Designing a minibinder against an integrative and conjugative element protein

The target, a TIGR02256 family protein from Rhizobiaceae, has this sequence: MQPDMIYAMGPKAYVLLPARVLAIMQSFVVGDEGQREAGGILIGSHRGDHIEIKDCTVPLRSDVRKRFLFDRKDRGHQKAAMTAWNSSGGTETFVGEWHSHPEDYPRPSSLDRSTWRDITMRENRKVIFMIVGRKELWAGWGKTGVIEPIYPVI

The starting design, a helical minibinder of 87 residues, has this one: MSKEEKKEFSETLEIIKYIFAPNELTKKQMIKALKKMIKYLEDSGENDEVSKKLLKILKKLLKIAKNSSDKEFKKKVIKKLEKALNA

Predicted starting complex, target first:
């Protein structure tokens, strides 16, 4: 059983990734699921400068899934974020996005960075970005067009 | 510390407690995590009151983990965190 993953986003800011959410993402890089990129949003809460991830969405019917592209088109992702916000009394919401790369040690592409930059220009708070690969998870955060990697402390 | 600084300190300690309490970590893994947290804080060069207190408590947690048995390290680290939160 793998532990929860914890990232240092700054000297006094952490990102918590539950093992359950990590396992969901990892399920999309093995077997037949690993033939096409997958993705979704990350749902969680802000606690001061810290981010606690609590859930994720997964590919939905209207999403585009190709070998080297995941395009989150289905409105169900936004609907899931709104449902979390309502059911939590306004504490759980969109905190980031994830997608898979069919490779061992993923790194963001120029397209990934461009898409993420646009997201950070629409969001008022730090946004978490994750790329799940076969052997490693790449993680970063972004705000106002700037994307920086984060690294696990666990 | 100001009211805002006390809140920042408490929130950070609560997160650190949440990092360790439910996680199934070996003693070696917890020691490695504490060393990384200390290094990130030291490398930041931040010298405000919150940073100073966090560094002090993290170093104390590291000492506790190193000096505790494989069966007791987590309980003792969590107990120290809870004491610091209630101080």
């Amino acid at each position: 059983m793998q532990p929860d993953m914890i990232y240092a986003m700054g000297p006094k800011a952490y990102v918590l990734l539950p093992a359950r959410v990590l396992a969901i993402m990892q399920s999309f890089v093995v077997g037949d699921e690993g033939q096409r990129e997958a993705g979704g949003i990350l749902i969680g809460s802000h606690r001061g400068d810290h981010i606690e991830i609590k859930d994720c969405t997964v590919p939905l019917r209207s999403d585009v899934r190709k070998r080297f592209l995941f395009d989150r088109k289905d409105r169900g992702h936004q609907k899931a974020a709104m449902t979390a916000w309502n059911s939590s009394g306004g504490t759980e919401t969109f905190v980031g996005e994830w997608h898979s790369h069919p490779e061992d040690y993923p790194r963001p592409s120029s397209l990934d960075r461009s898409t993420w930059r646009d997201i950070t220009m629409r969001e008022n708070r730090k946004v978490i970005f994750m790329i799940v690969g076969r052997k490693e998870l790449w993680a970063g955060w972004g705000k106002t067009g700037v994307i920086e990697p984060i690294y696990p402390v666990i | 510390m100001s009211k805002e600084e006390k809140k920042e300190f408490s929130e950070t300690l609560e997160i650190i407690k949440y990092i360790f309490a439910p996680n199934e970590l070996t003693k070696k893994q917890m020691i490695k995590a504490l060393k990384k947290m200390i290094k990130y804080l030291e490398d930041s060069g931040e010298n405000d009151e919150v940073s100073k207190k966090l560094l002090k408590i993290l170093k104390k947690l590291l000492k506790i983990a190193k000096n505790s048995s494989d069966k007791e390290f987590k309980k003792k680290v969590i107990k120290k965190l809870e004491k610091a939160l209630n101080a």

The site spans target strands carrying Ile6, Ala8, Tyr14, Leu16, Arg47, His50 and Glu52, along with loops carrying Asp4, Pro11, Lys12, Asp49, Val153 and Ile154. The binder's first helix lies against the strands, its second meets Pro11 and the target's C-terminal end, and its third approaches Lys12. All structures and changes in binding here are computed, with no measurement to confirm them. Each trial mutates the binder and is compared with the working design, the best so far.

Is a variant with T12Y and A33M better, worse or the same for binding? About the same, by prediction, so the starting design stays. On the first helix, Thr12 hydrogen-bonds to the target's His50, whereas tyrosine turns to its Lys12 and Tyr14. On the second, Met33 reaches target Ile154, but the binder's Leu25 loses touch with that residue. Gains and losses may simply cancel.

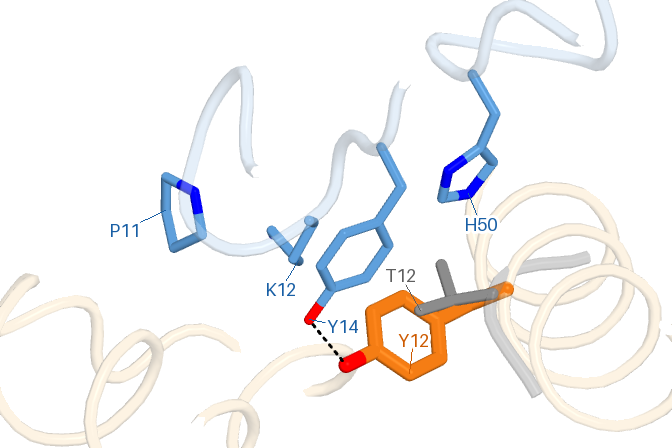
T12Y near Lys12, Tyr14 and His50, with the old side chain in gray, the new one in orange and target residues in blue. In every panel, a dashed line is a polar contact in that particular model; the description keeps to bonds found in a majority of the models.

How would binding shift if the binder took on F20N, N23F and L54R? It is predicted to weaken greatly, and the variant cannot be placed reliably. The binder's Phe20 has no lasting target contact, but its loop residue Asn23 hydrogen-bonds to the backbone of target Asp4, which a phenylalanine side chain cannot do. Replacing Leu54 with arginine may also set a positive charge against the target's Lys12.

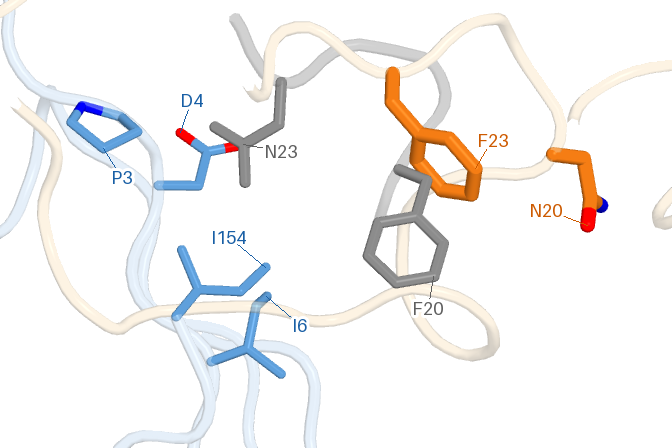
N23F and F20N, overlaid on the earlier design's pose, near target Pro3, Asp4 and Ile6.

Are E8D and Y18I worth making? Probably not, as binding is predicted to fall sharply, with no dependable model of the complex. On the first helix, Glu8 forms a salt bridge with target Lys12, while Tyr18 rests on target Leu16 and hydrogen-bonds to its Glu52. Aspartate has less reach and isoleucine has no polar tip, so either could contribute.

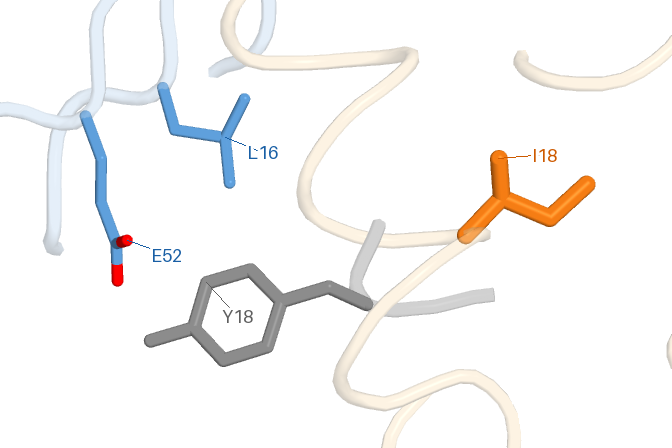
Y18I, overlaid on the earlier design's pose, near target Leu16 and Glu52.

Do E11H, I15Y and Y40F improve binding, or are they a liability? Neither; they are predicted to be about neutral and are not kept. The binder's His11 remains peripheral, like the glutamate before it. Tyr15 keeps isoleucine's contacts with target Tyr14, Arg47 and His50 and adds a hydrogen bond to the backbone of Ile51. Phe40 still covers the target's Ala8 and Val153, suggesting that the original hydroxyl is dispensable.

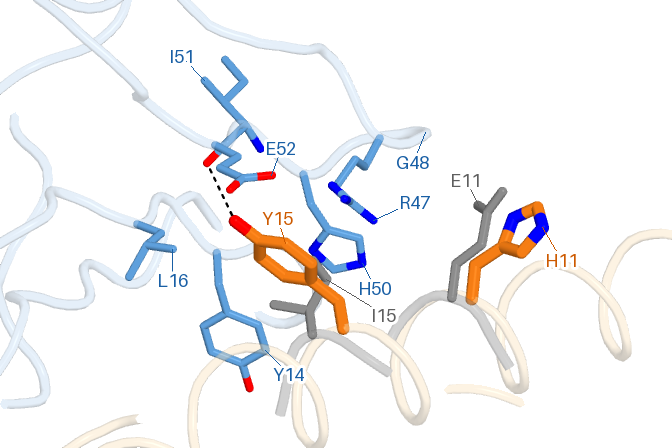
I15Y and E11H near target Tyr14, Arg47, His50 and Ile51.

Do A33V, K36F and M37Y sacrifice binding strength? Yes, a large loss is predicted, and no convincing pose emerges. All three sit on the second helix, where Ala33 only grazes the target's tail, Lys36 hydrogen-bonds to the backbone of its Pro152, and Met37 lies against its Tyr14. Rigid rings may fit poorly where flexible chains were, and phenylalanine cannot supply lysine's hydrogen bond.

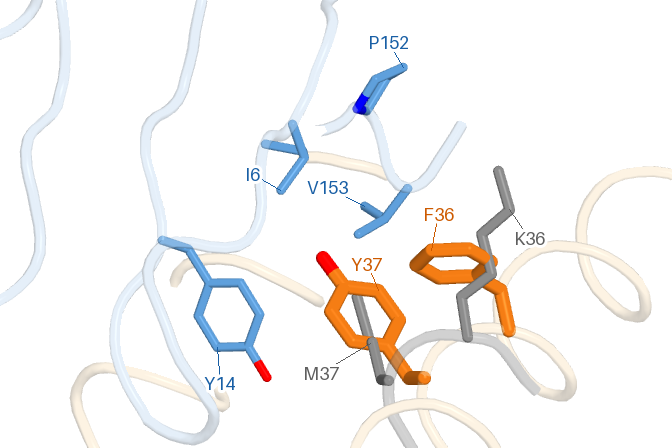
M37Y and K36F near target Tyr14, Pro152 and Val153.

Would E11D, I15R and D48Q leave the binder better, worse or the same? Far worse, according to the prediction, which cannot settle on a binding position. Glu11 contributes little contact, but arginine in place of Ile15 would bring charge onto the target's Tyr14 and close to its Arg47. Glutamine also removes the charge that the binder's loop residue Asp48 offers to target Lys12. Both are plausible costs.

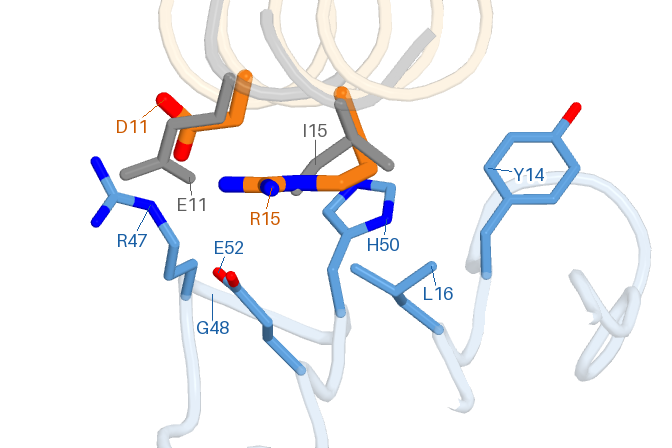
I15R and E11D near target Tyr14, Arg47 and His50.

What would happen to binding with L41H and L58I? It is predicted to strengthen greatly, and this variant becomes the working design. On the second helix, His41 sits against target Pro11 just as leucine does. On the third, Ile58 brushes target Tyr14, where leucine has no steady contact. The binder's Thr12 gains contact with Tyr14 and its Val50 with target Lys12, while its Glu46 and Ser51 lose their bonds to that lysine. A subtle reseating is possible, but these contacts do not explain so large a gain.

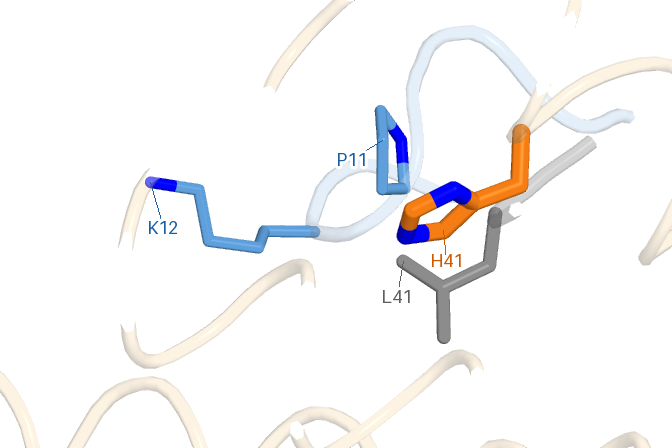
L41H near target Pro11 and Lys12.

Is it worth adding T12V, S44A and D48A? Probably not; a steep drop in binding is predicted, and the placement becomes uncertain. Valine matches the shape of the binder's Thr12 but cannot hydrogen-bond to target His50. The alanines trim Ser44, which touches target Pro11, and erase the salt bridge from Asp48 to target Lys12. Losing these polar groups together may be too much.

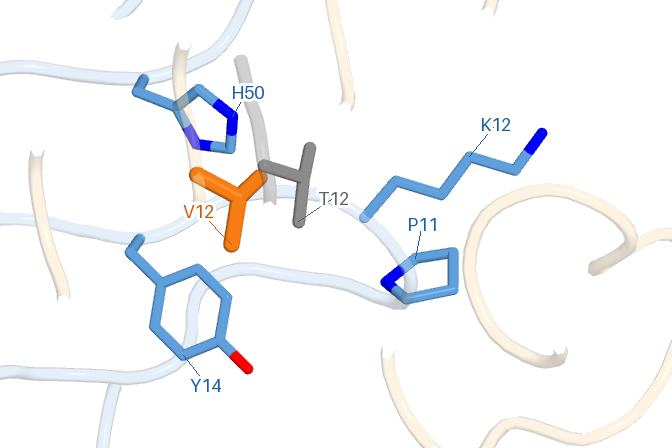
T12V near target Tyr14 and His50.

Are E8N and A33L a help or a liability? They are a predicted liability. The binder's Asn8 gives up the salt bridge with target Lys12 for a hydrogen bond to the backbone of Asp49, also removing a like-charge pairing with that aspartate. Leu33 reaches target Val153, but the binder's Lys36 loses contact there. The salt bridge may be worth more than what replaces it.

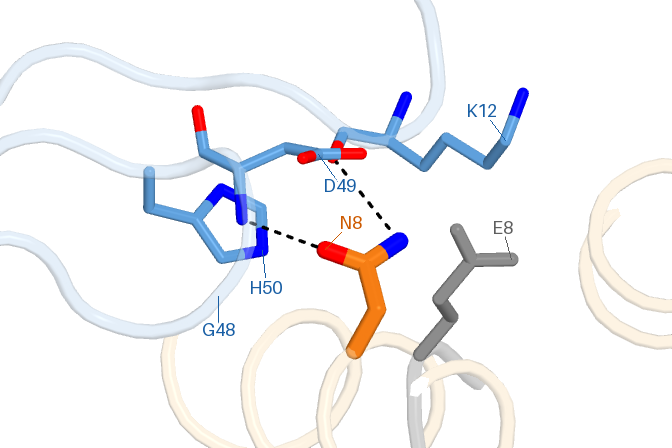
E8N near target Lys12 and Asp49.

Do E11M, K36R and E46Q cost binding strength? Yes, the modelled binding is weaker. Met11 settles against target Arg47 and His50, which glutamate only skims. The binder's Arg36 and Gln46 keep their predecessors' contacts with target Val153 and Pro11, while its Thr12 slips off target Tyr14. The contacts offer no clear cause, though Gln46 removes a negative charge near the target's Lys12.

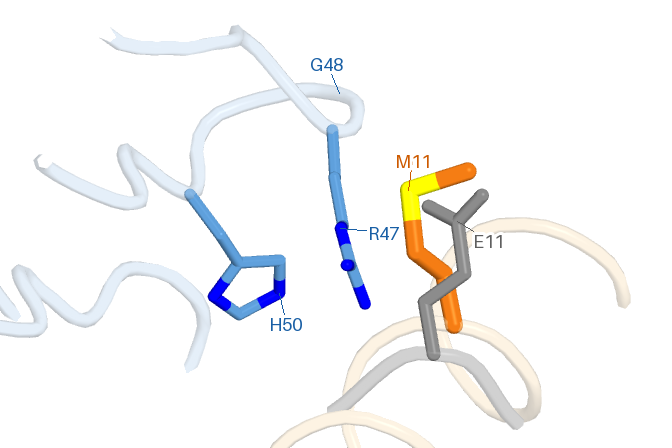
E11M near target Arg47 and His50.

How does a variant with E8H, I15M and Y18F compare? Its predicted binding is far worse. His8 still touches target Lys12 and bonds to its backbone, but the salt bridge is gone. Met15 keeps target Tyr14 and His50 while losing Leu16. The working design's Tyr18 now hydrogen-bonds to target Asp4 and lies on Ile6 and Leu16; phenylalanine leaves all of these for Arg47. Lost polar anchors and poorer hydrophobic coverage may both matter.

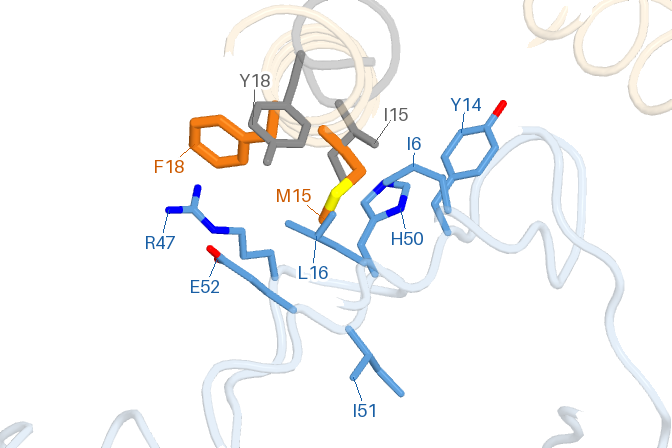
I15M and Y18F near target Ile6, Tyr14, Leu16 and Arg47.

Which way would binding move with E11I, Y18M and L54F? It would likely weaken severely, with no trustworthy pose predicted. The binder's Glu11 and Leu54 make only glancing contact in this working design, so the clearest loss is Tyr18's hydrogen bond to target Asp4, which methionine cannot reproduce. The added bulk of Phe54 could also interfere.

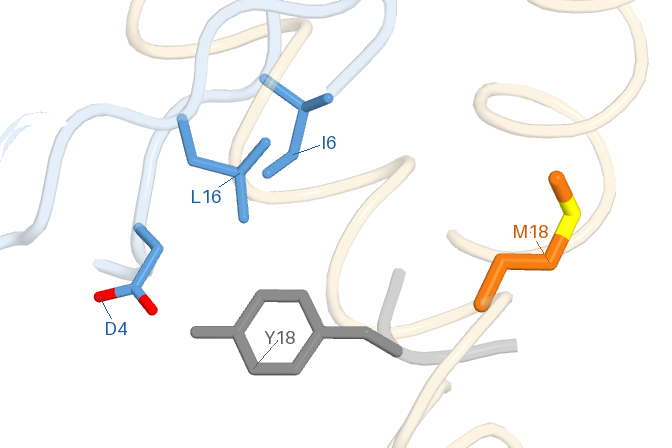
Y18M, overlaid on the earlier design's pose, near target Asp4, Ile6 and Leu16.

Would Y18K, A21G and Y40L be worthwhile? Probably, yes. A gain in binding is predicted, and all three enter the working design. Lys18 gives up target Asp4 and Ile6 but keeps Leu16 and forms a salt bridge with Glu52, despite the nearby positive charges of Arg47 and Lys54. This suggests that the position suits a long side chain whose polar tip can reach an acid. Leu40 keeps target Ala8 and trades Tyr151 and Val153 for Gly10 and Pro11. Like the alanine it replaces, Gly21 has no steady contact.

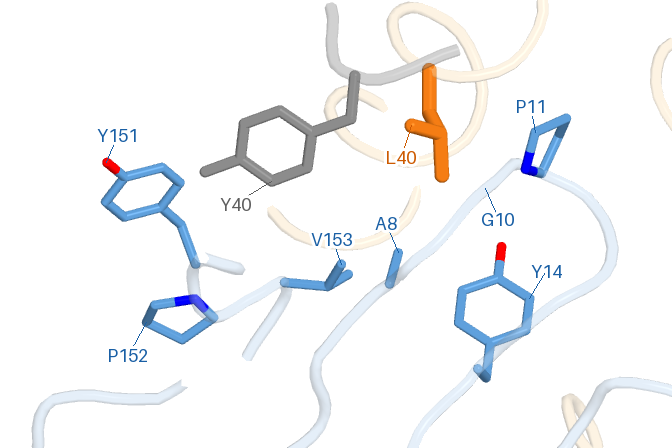
Y40L near target Ala8, Gly10, Pro11 and Val153.

Do E11S and K18H help binding or hinder it? They are predicted to hinder it. Ser11 touches target Arg47 but loses the hydrogen bond that Glu11 now makes to the backbone of Gly48. The binder's His18 stays on target Leu16 without the salt bridge to Glu52. Being shorter and mostly uncharged, histidine is probably a poor partner for that acid.

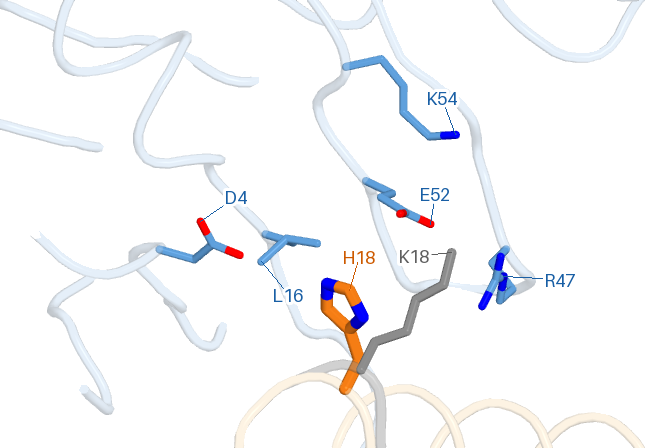
K18H near target Leu16, Arg47 and Glu52.

Is binding strength given up with E8R, E14F and L54F? Yes, a great deal of it, by prediction. The binder's Arg8 has no stable contact, plausibly because target Lys12 repels it where it attracts glutamate. On the same helix, Phe14 leans more fully on target Arg47 than glutamate does, and Phe54 touches Lys12 as leucine does. Neither ring appears to compensate.

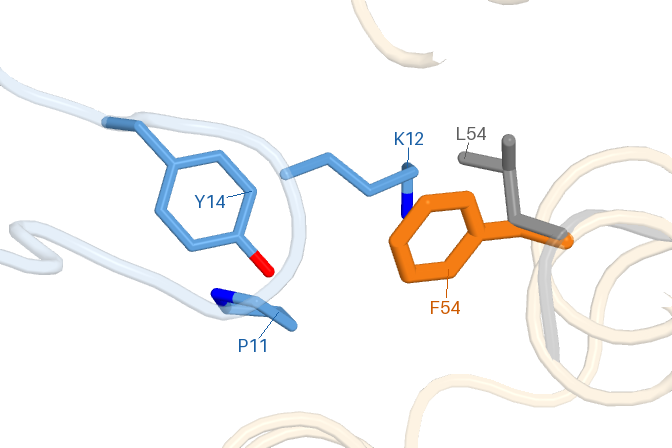
L54F near target Pro11, Lys12 and Tyr14.

Does the binder come out better, worse or the same with E8G, L40M and V50M? Worse, in the prediction. Met40 covers the same target residues as leucine, Ala8, Gly10 and Pro11, and Met50 makes fuller contact with target Lys12 than valine does. Gly8, however, loses the salt bridge to that lysine and may loosen the first helix, making it a likely contributor.

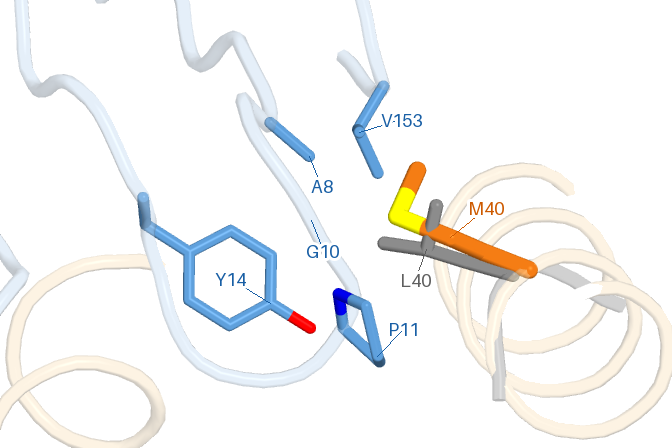
L40M near target Ala8, Gly10 and Pro11.

How would binding respond to E11T, I16L and E24P? It is predicted to strengthen, and the mutations are kept. Thr11 exchanges the hydrogen bond to target Gly48 for packing on Arg47. The binder's Leu16 rests on target Tyr14, which isoleucine only grazes. Pro24 meets the target's Met1 and Pro3, where glutamate has no steady contact, and may stiffen the binder's loop. The added packing plausibly outweighs the contacts that binder Ile19 and Met37 lose with the target's tail.

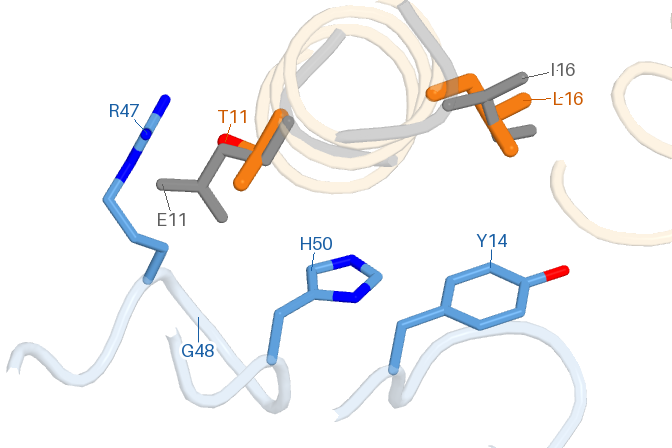
E11T and I16L near target Tyr14, Arg47 and Gly48.

This variant is the best overall, with a confidently modelled interface and far better predicted binding than the start. It carries E11T, I16L, Y18K, A21G, E24P, Y40L, L41H and L58I, giving this sequence: MSKEEKKEFSTTLEILKKIFGPNPLTKKQMIKALKKMIKLHEDSGENDEVSKKLLKIIKKLLKIAKNSSDKEFKKKVIKKLEKALNA

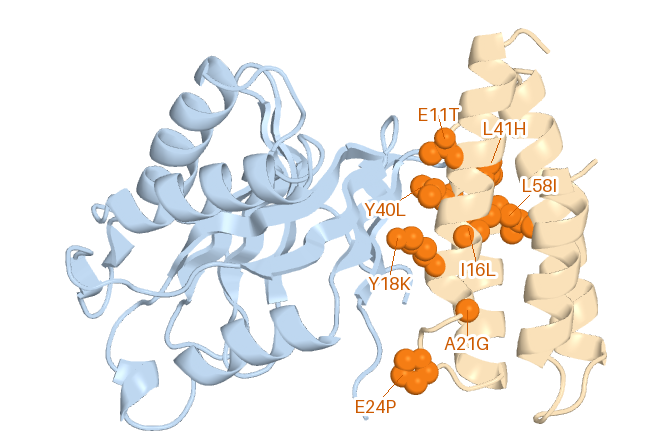
The final complex, with the target in pale blue, the binder in pale orange and side chains that differ from the start as orange spheres.

So what does this target want from a binder? Because mutations come in groups, each position's role is an inference. The predictions favor hydrophobic side chains at binder positions 15, 16, 19 and 37 around target Tyr14, with room for tyrosine at 15. They favor acids around target Lys12, especially Glu8 and Asp48, and a long, polar-tipped residue at 18, such as lysine facing target Glu52. Binder Thr12 and Asn23 supply hydrogen bonds to target His50 and Asp4, and Lys36 bonds to the target's tail. The favored design also has Leu40 and His41 against target Pro11, Ile58 on the third helix, and Pro24 by the target's N-terminus.

The predictions argue against replacing Glu8 or Asp48, putting arginine at 15, leaving 18 purely hydrophobic, or adding bulk at 54. Extra packing at the margins, as at 14, 33 or 50, is not expected to make up for a lost salt bridge.